Side-chain swaps in a minibinder against a polymerase beta nucleotidyltransferase domain protein

The target was a polymerase beta nucleotidyltransferase domain-containing protein from Lactobacillaceae.

Target sequence: MIYSIEEISRRIKPIAKKYQISAMYLYGSYARGDATEHSDIDLAYKREGSLVRGLLKMSSLKMDLEQVLEKDVDIVPLESFEEPIIQQRHPRYIKNVKVSEVPIYVA

Starting binder sequence: SLKEIFKYAERNEPEEYYYLLIFHPGFVFKLIKIVEKEFKKVYSEEDVLEFIKIVKEKFKDDPETFYIVLQAIIELVEERN

Backbone model:
Amino acid sequence: MIYSIEEISRRIKPIAKKYQISAMYLYGSYARGDATEHSDIDLAYKREGSLVRGLLKMSSLKMDLEQVLEKDVDIVPLESFEEPIIQQRHPRYIKNVKVSEVPIYVA
Amino acid sequence: SLKEIFKYAERNEPEEYYYLLIFHPGFVFKLIKIVEKEFKKVYSEEDVLEFIKIVKEKFKDDPETFYIVLQAIIELVEERN
Repeated sequence: MIYSIEEISRRIKPIAKKYQISAMYLYGSYARGDATEHSDIDLAYKREGSLVRGLLKMSSLKMDLEQVLEKDVDIVPLESFEEPIIQQRHPRYIKNVKVSEVPIYVA
Repeated sequence: SLKEIFKYAERNEPEEYYYLLIFHPGFVFKLIKIVEKEFKKVYSEEDVLEFIKIVKEKFKDDPETFYIVLQAIIELVEERN
């Protein structure tokens, strides 16, 4: 099954509210429009202001998202893409993420 | 002491932490689940220090993985307190 962006947005909305997340973005193959039935769903969430500040809460968020999406989900803090060493060592990756990312939830 | 170990972990977290999350997320979250399961056997502060010692020896040649495990342990201790 390959979800539409609208279906992903609808399914994640209760989860984003539960964790007080103010913004979530789709990136990777789903955001680019080249996902397959075997593709993971790649999501970035705005960590600032949310209840998801550490690894344990990220693990809970990931599990909840996987339950409502019925697919493997990878999550990262949106702020991780702004880390200077990540931008320095992986500038093309970060550029590609920023060009293709799609907002799927805004509080 | 435990306080000193926790302060050290905070100072060394940023770049290796985000690299593993971005590029190896499946590994990170599997590791967190293992640590959660093993931490259920850990009760006292002495047990926590011994657990950290075992983890440090296990990952002595892999400091990035050690720091992820250490951060998970810190968060588990903080949840208890």

Every structure here was computed, and every verdict on binding came from a prediction, not a measurement.

1. The first mutant combined Y17W, F29Y and I68W, and took a large predicted loss against the starting binder. No reliable pose emerged. Binder Y17 had rested on target L55, I68 had grazed that same leucine, and F29 had lain against target M58, S59, K62 and I75. Tryptophans at both 17 and 68 may have crowded L55, but the swaps could not be judged separately.

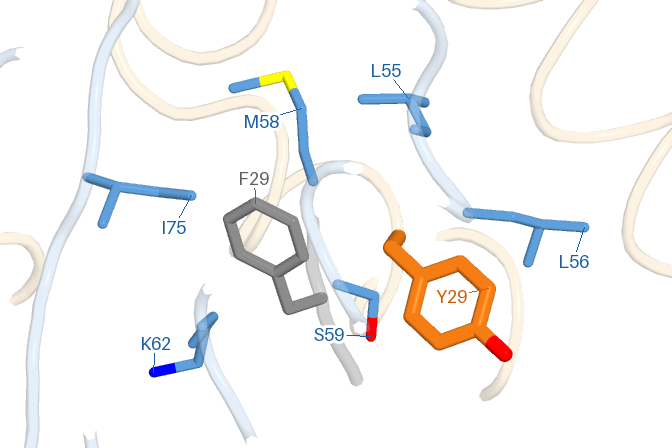
F29Y near target M58, S59, K62 and I75, with the old side chain gray, the new one orange and target residues blue. The close-ups each come from a single predicted structure, whose polar contacts are dashed; the description keeps to bonds found in a majority of the models.

2. With I22V, F23M and F29Y, the modelled interface improved. Binder Y29 kept the phenylalanine's packing and added a hydrogen bond to the backbone of target I75. The smaller V22 held target S80, F81 and I86 but gave up Y93, while M23 still covered target H90 and Y93. Binder Y19, though unchanged, picked up target I85, I86 and R89. No single swap could claim the gain, and all three were carried forward as the working design.

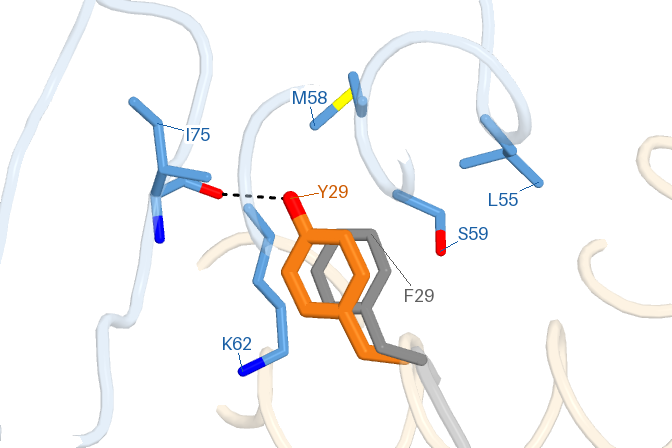
F29Y with target L55, M58, S59, K62 and I75.

3. E36F, E75A and L76Q made predicted binding much weaker, leaving no trustworthy pose. All three original side chains had touched target L56, and binder E75 had also hydrogen-bonded to the backbone of target L55 and L56. Alanine cannot make those bonds and glutamine is a more polar neighbour for a leucine, so the mutant probably undermined this patch.

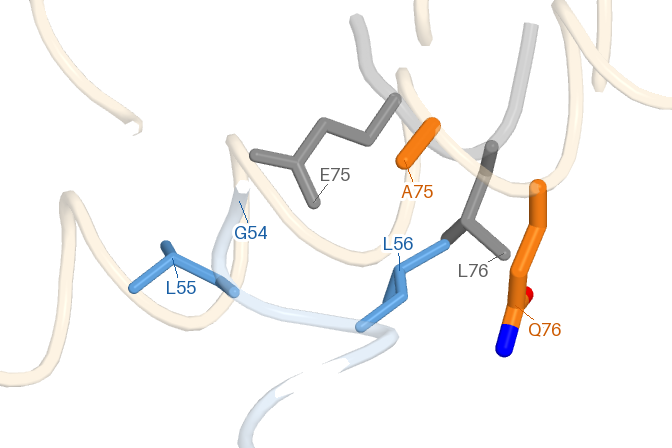
E75A and L76Q laid onto the earlier pose, beside target G54, L55 and L56.

4. A large predicted loss followed Y17W, I68Q and E75S. The complex could not be placed with confidence. In the working design, all three binder residues had packed against target L55. Serine was probably too short to replace the glutamate's backbone bonds, though the larger ring at 17 or the polar amide at 68 could also have hurt.

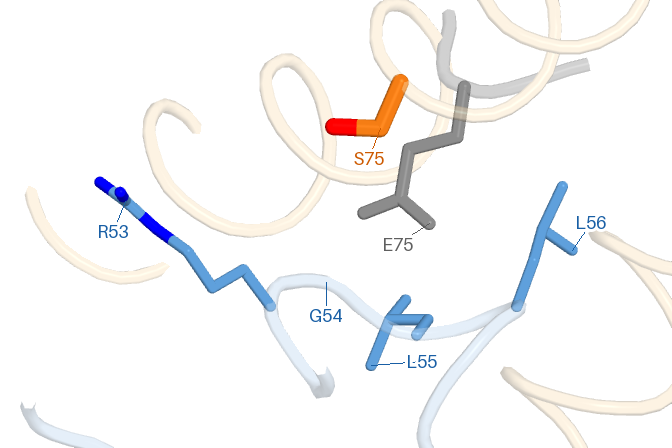
E75S superimposed on the earlier pose, with target R53, G54, L55 and L56.

5. E16Q, L21Q and A72G caused the modelled interface to deteriorate sharply. Binder positions 16 and 72 only brushed the target before and after. L21 had sat against target M58 and P77, whereas Q21 touched L55 and M58. Binder Y29 also lost target M58 and its bond to I75, which some new packing on target V76 and M63 did not offset. A polar group among nonpolar residues was a plausible cause, as was a helix-loosening glycine.

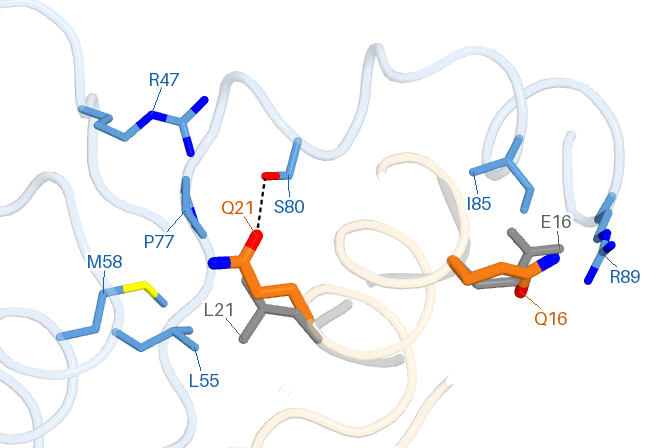
L21Q and E16Q with target residues including L55, M58, P77, I85 and R89.

6. E16G, Y19N and Y29F left predicted binding about the same, and the working design was retained. Binder N19 kept a hydrogen bond to target H90 but shed the tyrosine's packing on I85, I86, R89 and H90. F29 packed as before without the bond to target I75, and position 16 still only grazed target I85. Neither the ring at 19 nor the hydroxyl at 29 therefore seemed essential.

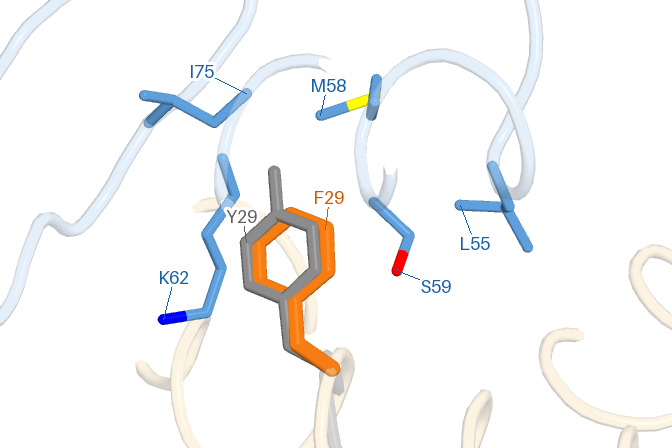
Y29F alongside target M58, S59, K62 and I75.

7. The mutant carrying E15D, Y29F and I32Y showed a large predicted loss. Binder D15 still touched target I85, and F29 again lacked the I75 bond, which mutant 6 had tolerated. The bigger change was at 32, where isoleucine had touched target L55 and tyrosine spread onto L56 and S59 as well. Binder E36, E75 and L76 all lost their packing on L56, suggesting that the ring displaced them.

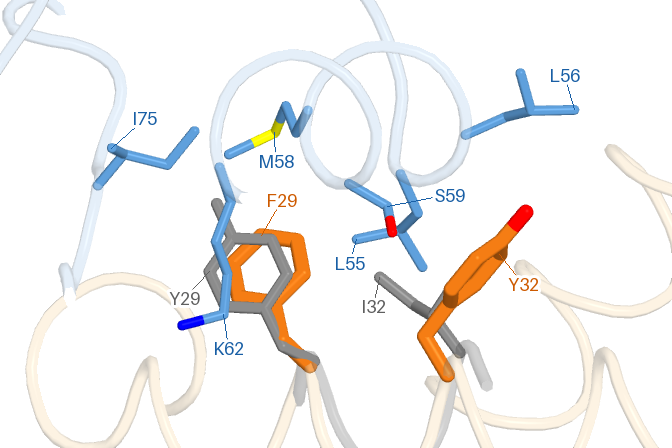
Y29F and I32Y with target L55, L56, M58, S59, K62 and I75.

8. Predicted binding fell steeply with M23I, E75A and L76D. No dependable pose was found. As in mutant 3, alanine removed the carboxylate that had bonded to the backbone of target L55 and L56, and here a charge replaced the leucine beside L56. Binder M23 had covered target H90 and Y93, and the effect of branching there could not be separated out.

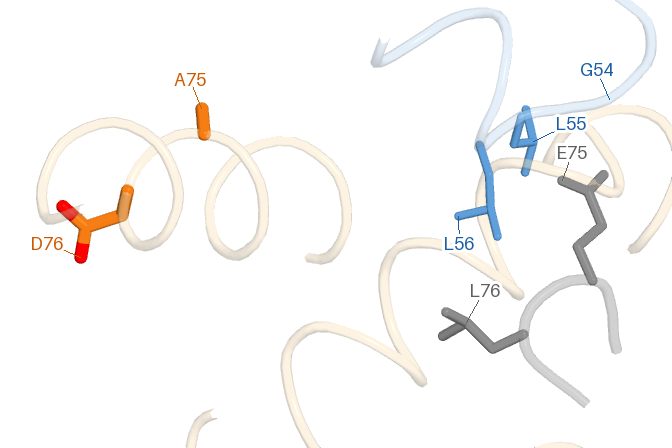
E75A and L76D overlaid on the earlier pose, next to target G54, L55 and L56.

9. Y19K, I68F and L76A also gave a large predicted loss, without a credible pose. Binder Y19 had touched target R89 and its neighbours, so lysine may have met charge repulsion. The other swaps added bulk where binder I68 had met target L55 and removed it where L76 had met target L56, and either could have spoiled the fit.

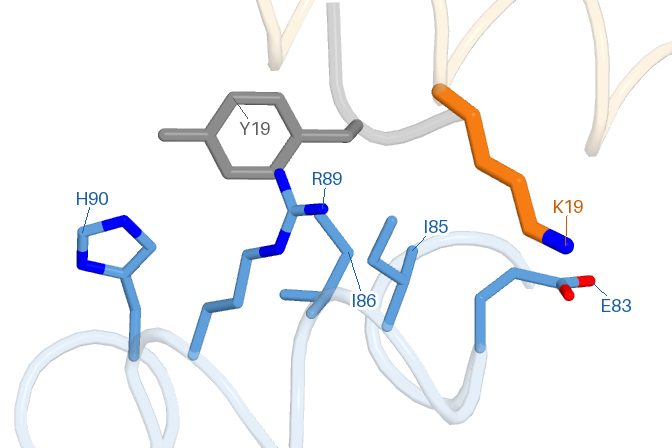
Y19K placed on the earlier pose, with target E83, I85, I86, R89 and H90.

10. After P25N, E75D and E79Q, the modelled interface deteriorated badly. The binding pose became uncertain. Binder P25 had packed on target D74, and E79 on target L56. Aspartate preserved the charge at 75 but is one carbon shorter, so reach to the target backbone may have mattered, as may the loss of proline's rigidity at 25.

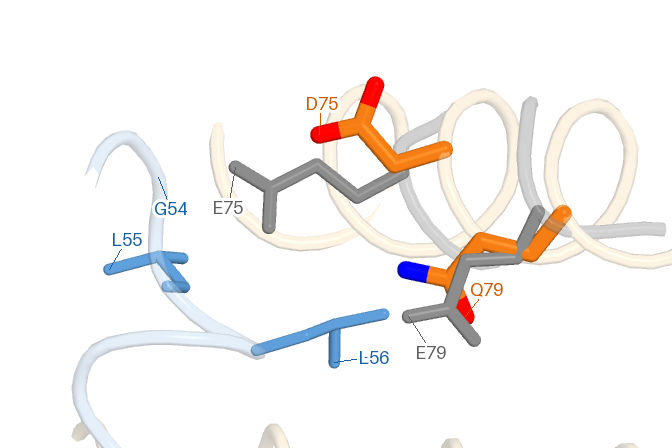
E75D and E79Q mapped onto the earlier pose, near target G54, L55 and L56.

11. L21M, E75D and L76M were chemically mild, yet predicted binding was far weaker. Binder D75 still bonded to the backbone of target L55, but lost the bond to L56 and the packing on G54 and L55. M76 stayed on target L56, while M21 kept target M58 and traded P77 for V76. This supported the idea that position 75 needed glutamate's length, without isolating it.

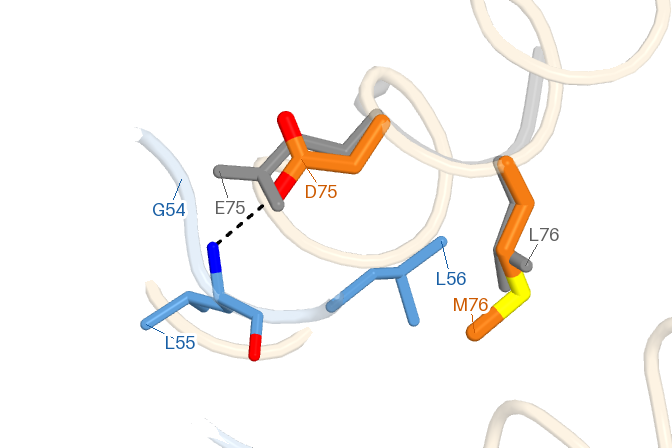
E75D and L76M with target G54, L55 and L56.

12. V22F, G26T and K33R produced a large predicted loss. Each new side chain actually engaged more of the target: F22 left S80 but added V76, Y93 and I94, T26 hydrogen-bonded to D74, and R33 packed on M63. However, binder E64 lost its salt bridge to target R89, and binder E15 moved close to the like-charged target E83. The extra bulk may have shifted the binder into a poorer fit.

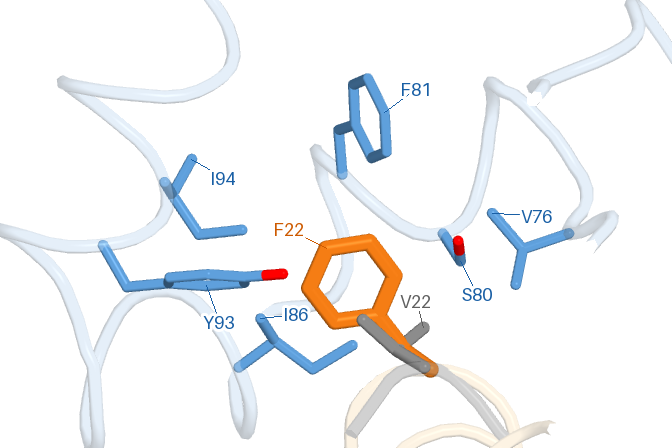
V22F among target V76, S80, F81, I86, Y93 and I94.

13. Predicted binding was much weaker for E15K, Y19L and I32M. With no convincing pose, only the old contacts offered clues. Leucine could not replace binder Y19's hydrogen bond to target H90. Lysine reversed the charge where binder E15 had met target I85, and methionine put a longer, floppier chain where I32 had met target L55.

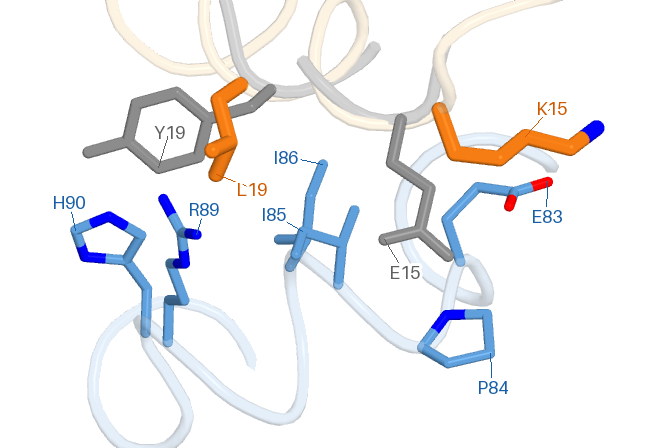
Y19L and E15K with target E83, I85, I86, R89 and H90.

14. Y19E, Y43K and E64A brought a predicted gain. Binder E19 kept the packing on target I85 and H90 and the hydrogen bond to H90, gave up I86, and formed a salt bridge with R89. A64 lost its own bridge to that arginine, so the pairing effectively moved to helix 2. Loop position 43 had no steady target contact either way, and binder P25 gained target V76. E19 was a likely contributor, though never tested alone, and this mutant became the working design.

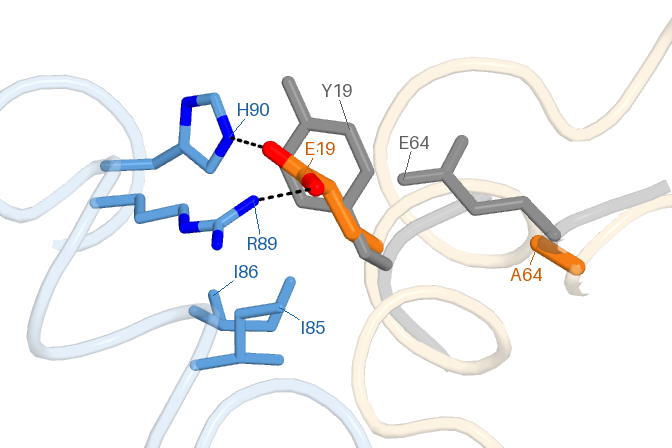
Y19E and E64A with target I85, I86, R89 and H90.

15. M23F, Y29F and E36K led to a predicted loss, milder than the earlier ones. Binder F23 and K36 touched the same target residues as their predecessors, and F29 lacked the I75 bond. Elsewhere, binder L21 came off target M58 and P77, and P25 off V76, while Y18 and E19 gained target I86. The binder seemed to have shifted, but the contacts did not show which swap was responsible.

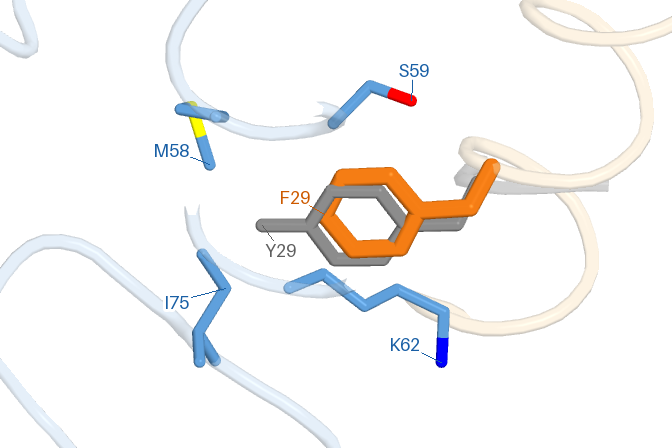
Y29F against target M58, S59, K62 and I75.

16. The modelled interface deteriorated markedly with L21W, Y29W and E75R. Binder W21 exchanged target P77 for L55, and W29 lost target M58 and the I75 bond. R75 kept only packing on target L56, as expected for a side chain unable to accept hydrogen bonds from backbone amides. Binder P25 and E36 also lost their contacts with target V76 and L56, respectively, perhaps because the larger groups crowded the interface.

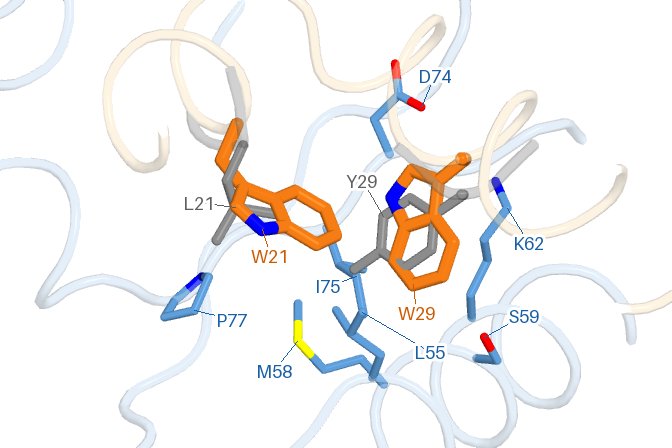
Y29W and L21W with target L55, M58, S59, K62, I75 and P77.

The best design overall was mutant 14, carrying Y19E, I22V, F23M, F29Y, Y43K and E64A. Its predicted binding was far stronger than that of the start, and its interface was modelled with confidence.

Final binder sequence: SLKEIFKYAERNEPEEYYELLVMHPGFVYKLIKIVEKEFKKVKSEEDVLEFIKIVKEKFKDDPATFYIVLQAIIELVEERN

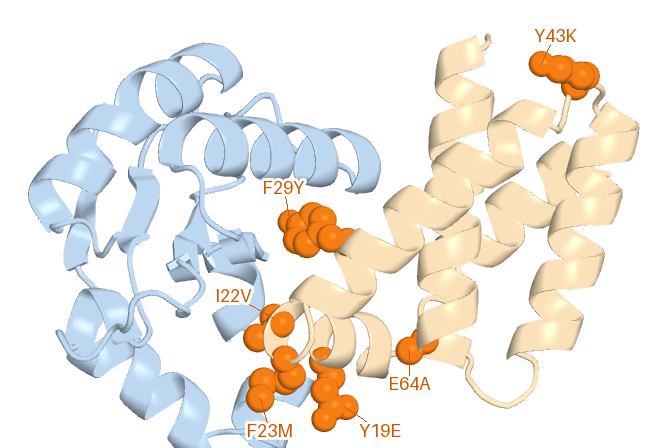
The final complex, with the target pale blue, the binder pale orange and side chains differing from the start as orange spheres.

Because the swaps always came in groups, this target's preferences are inferences. The predictions most consistently favored keeping binder E75, which bonded to the backbone of target L55 and L56. Every mutant that shortened it or reversed its charge fared far worse. Around those leucines, they favored the original fit of binder Y17, I32, I68 and L76, with E36 and E79 alongside, over bigger rings or polar replacements for the aliphatic residues.

In the middle of the interface, the predictions favored leucine at binder 21 against target M58 and P77, and a single aromatic ring at 29 against target M58, S59, K62 and I75. Tyrosine there added a backbone bond, although phenylalanine was tolerated in one mutant.

At the other end, they favored a compact nonpolar residue at binder 22 for target S80, F81 and I86, and methionine at 23 for target H90 and Y93. Position 19 did best with a side chain able to hydrogen-bond to target H90, especially glutamate, which joined binder E16 in pairing with target R89. The predictions argued against a positive charge at 19, and against adding bulk merely to touch more of the target.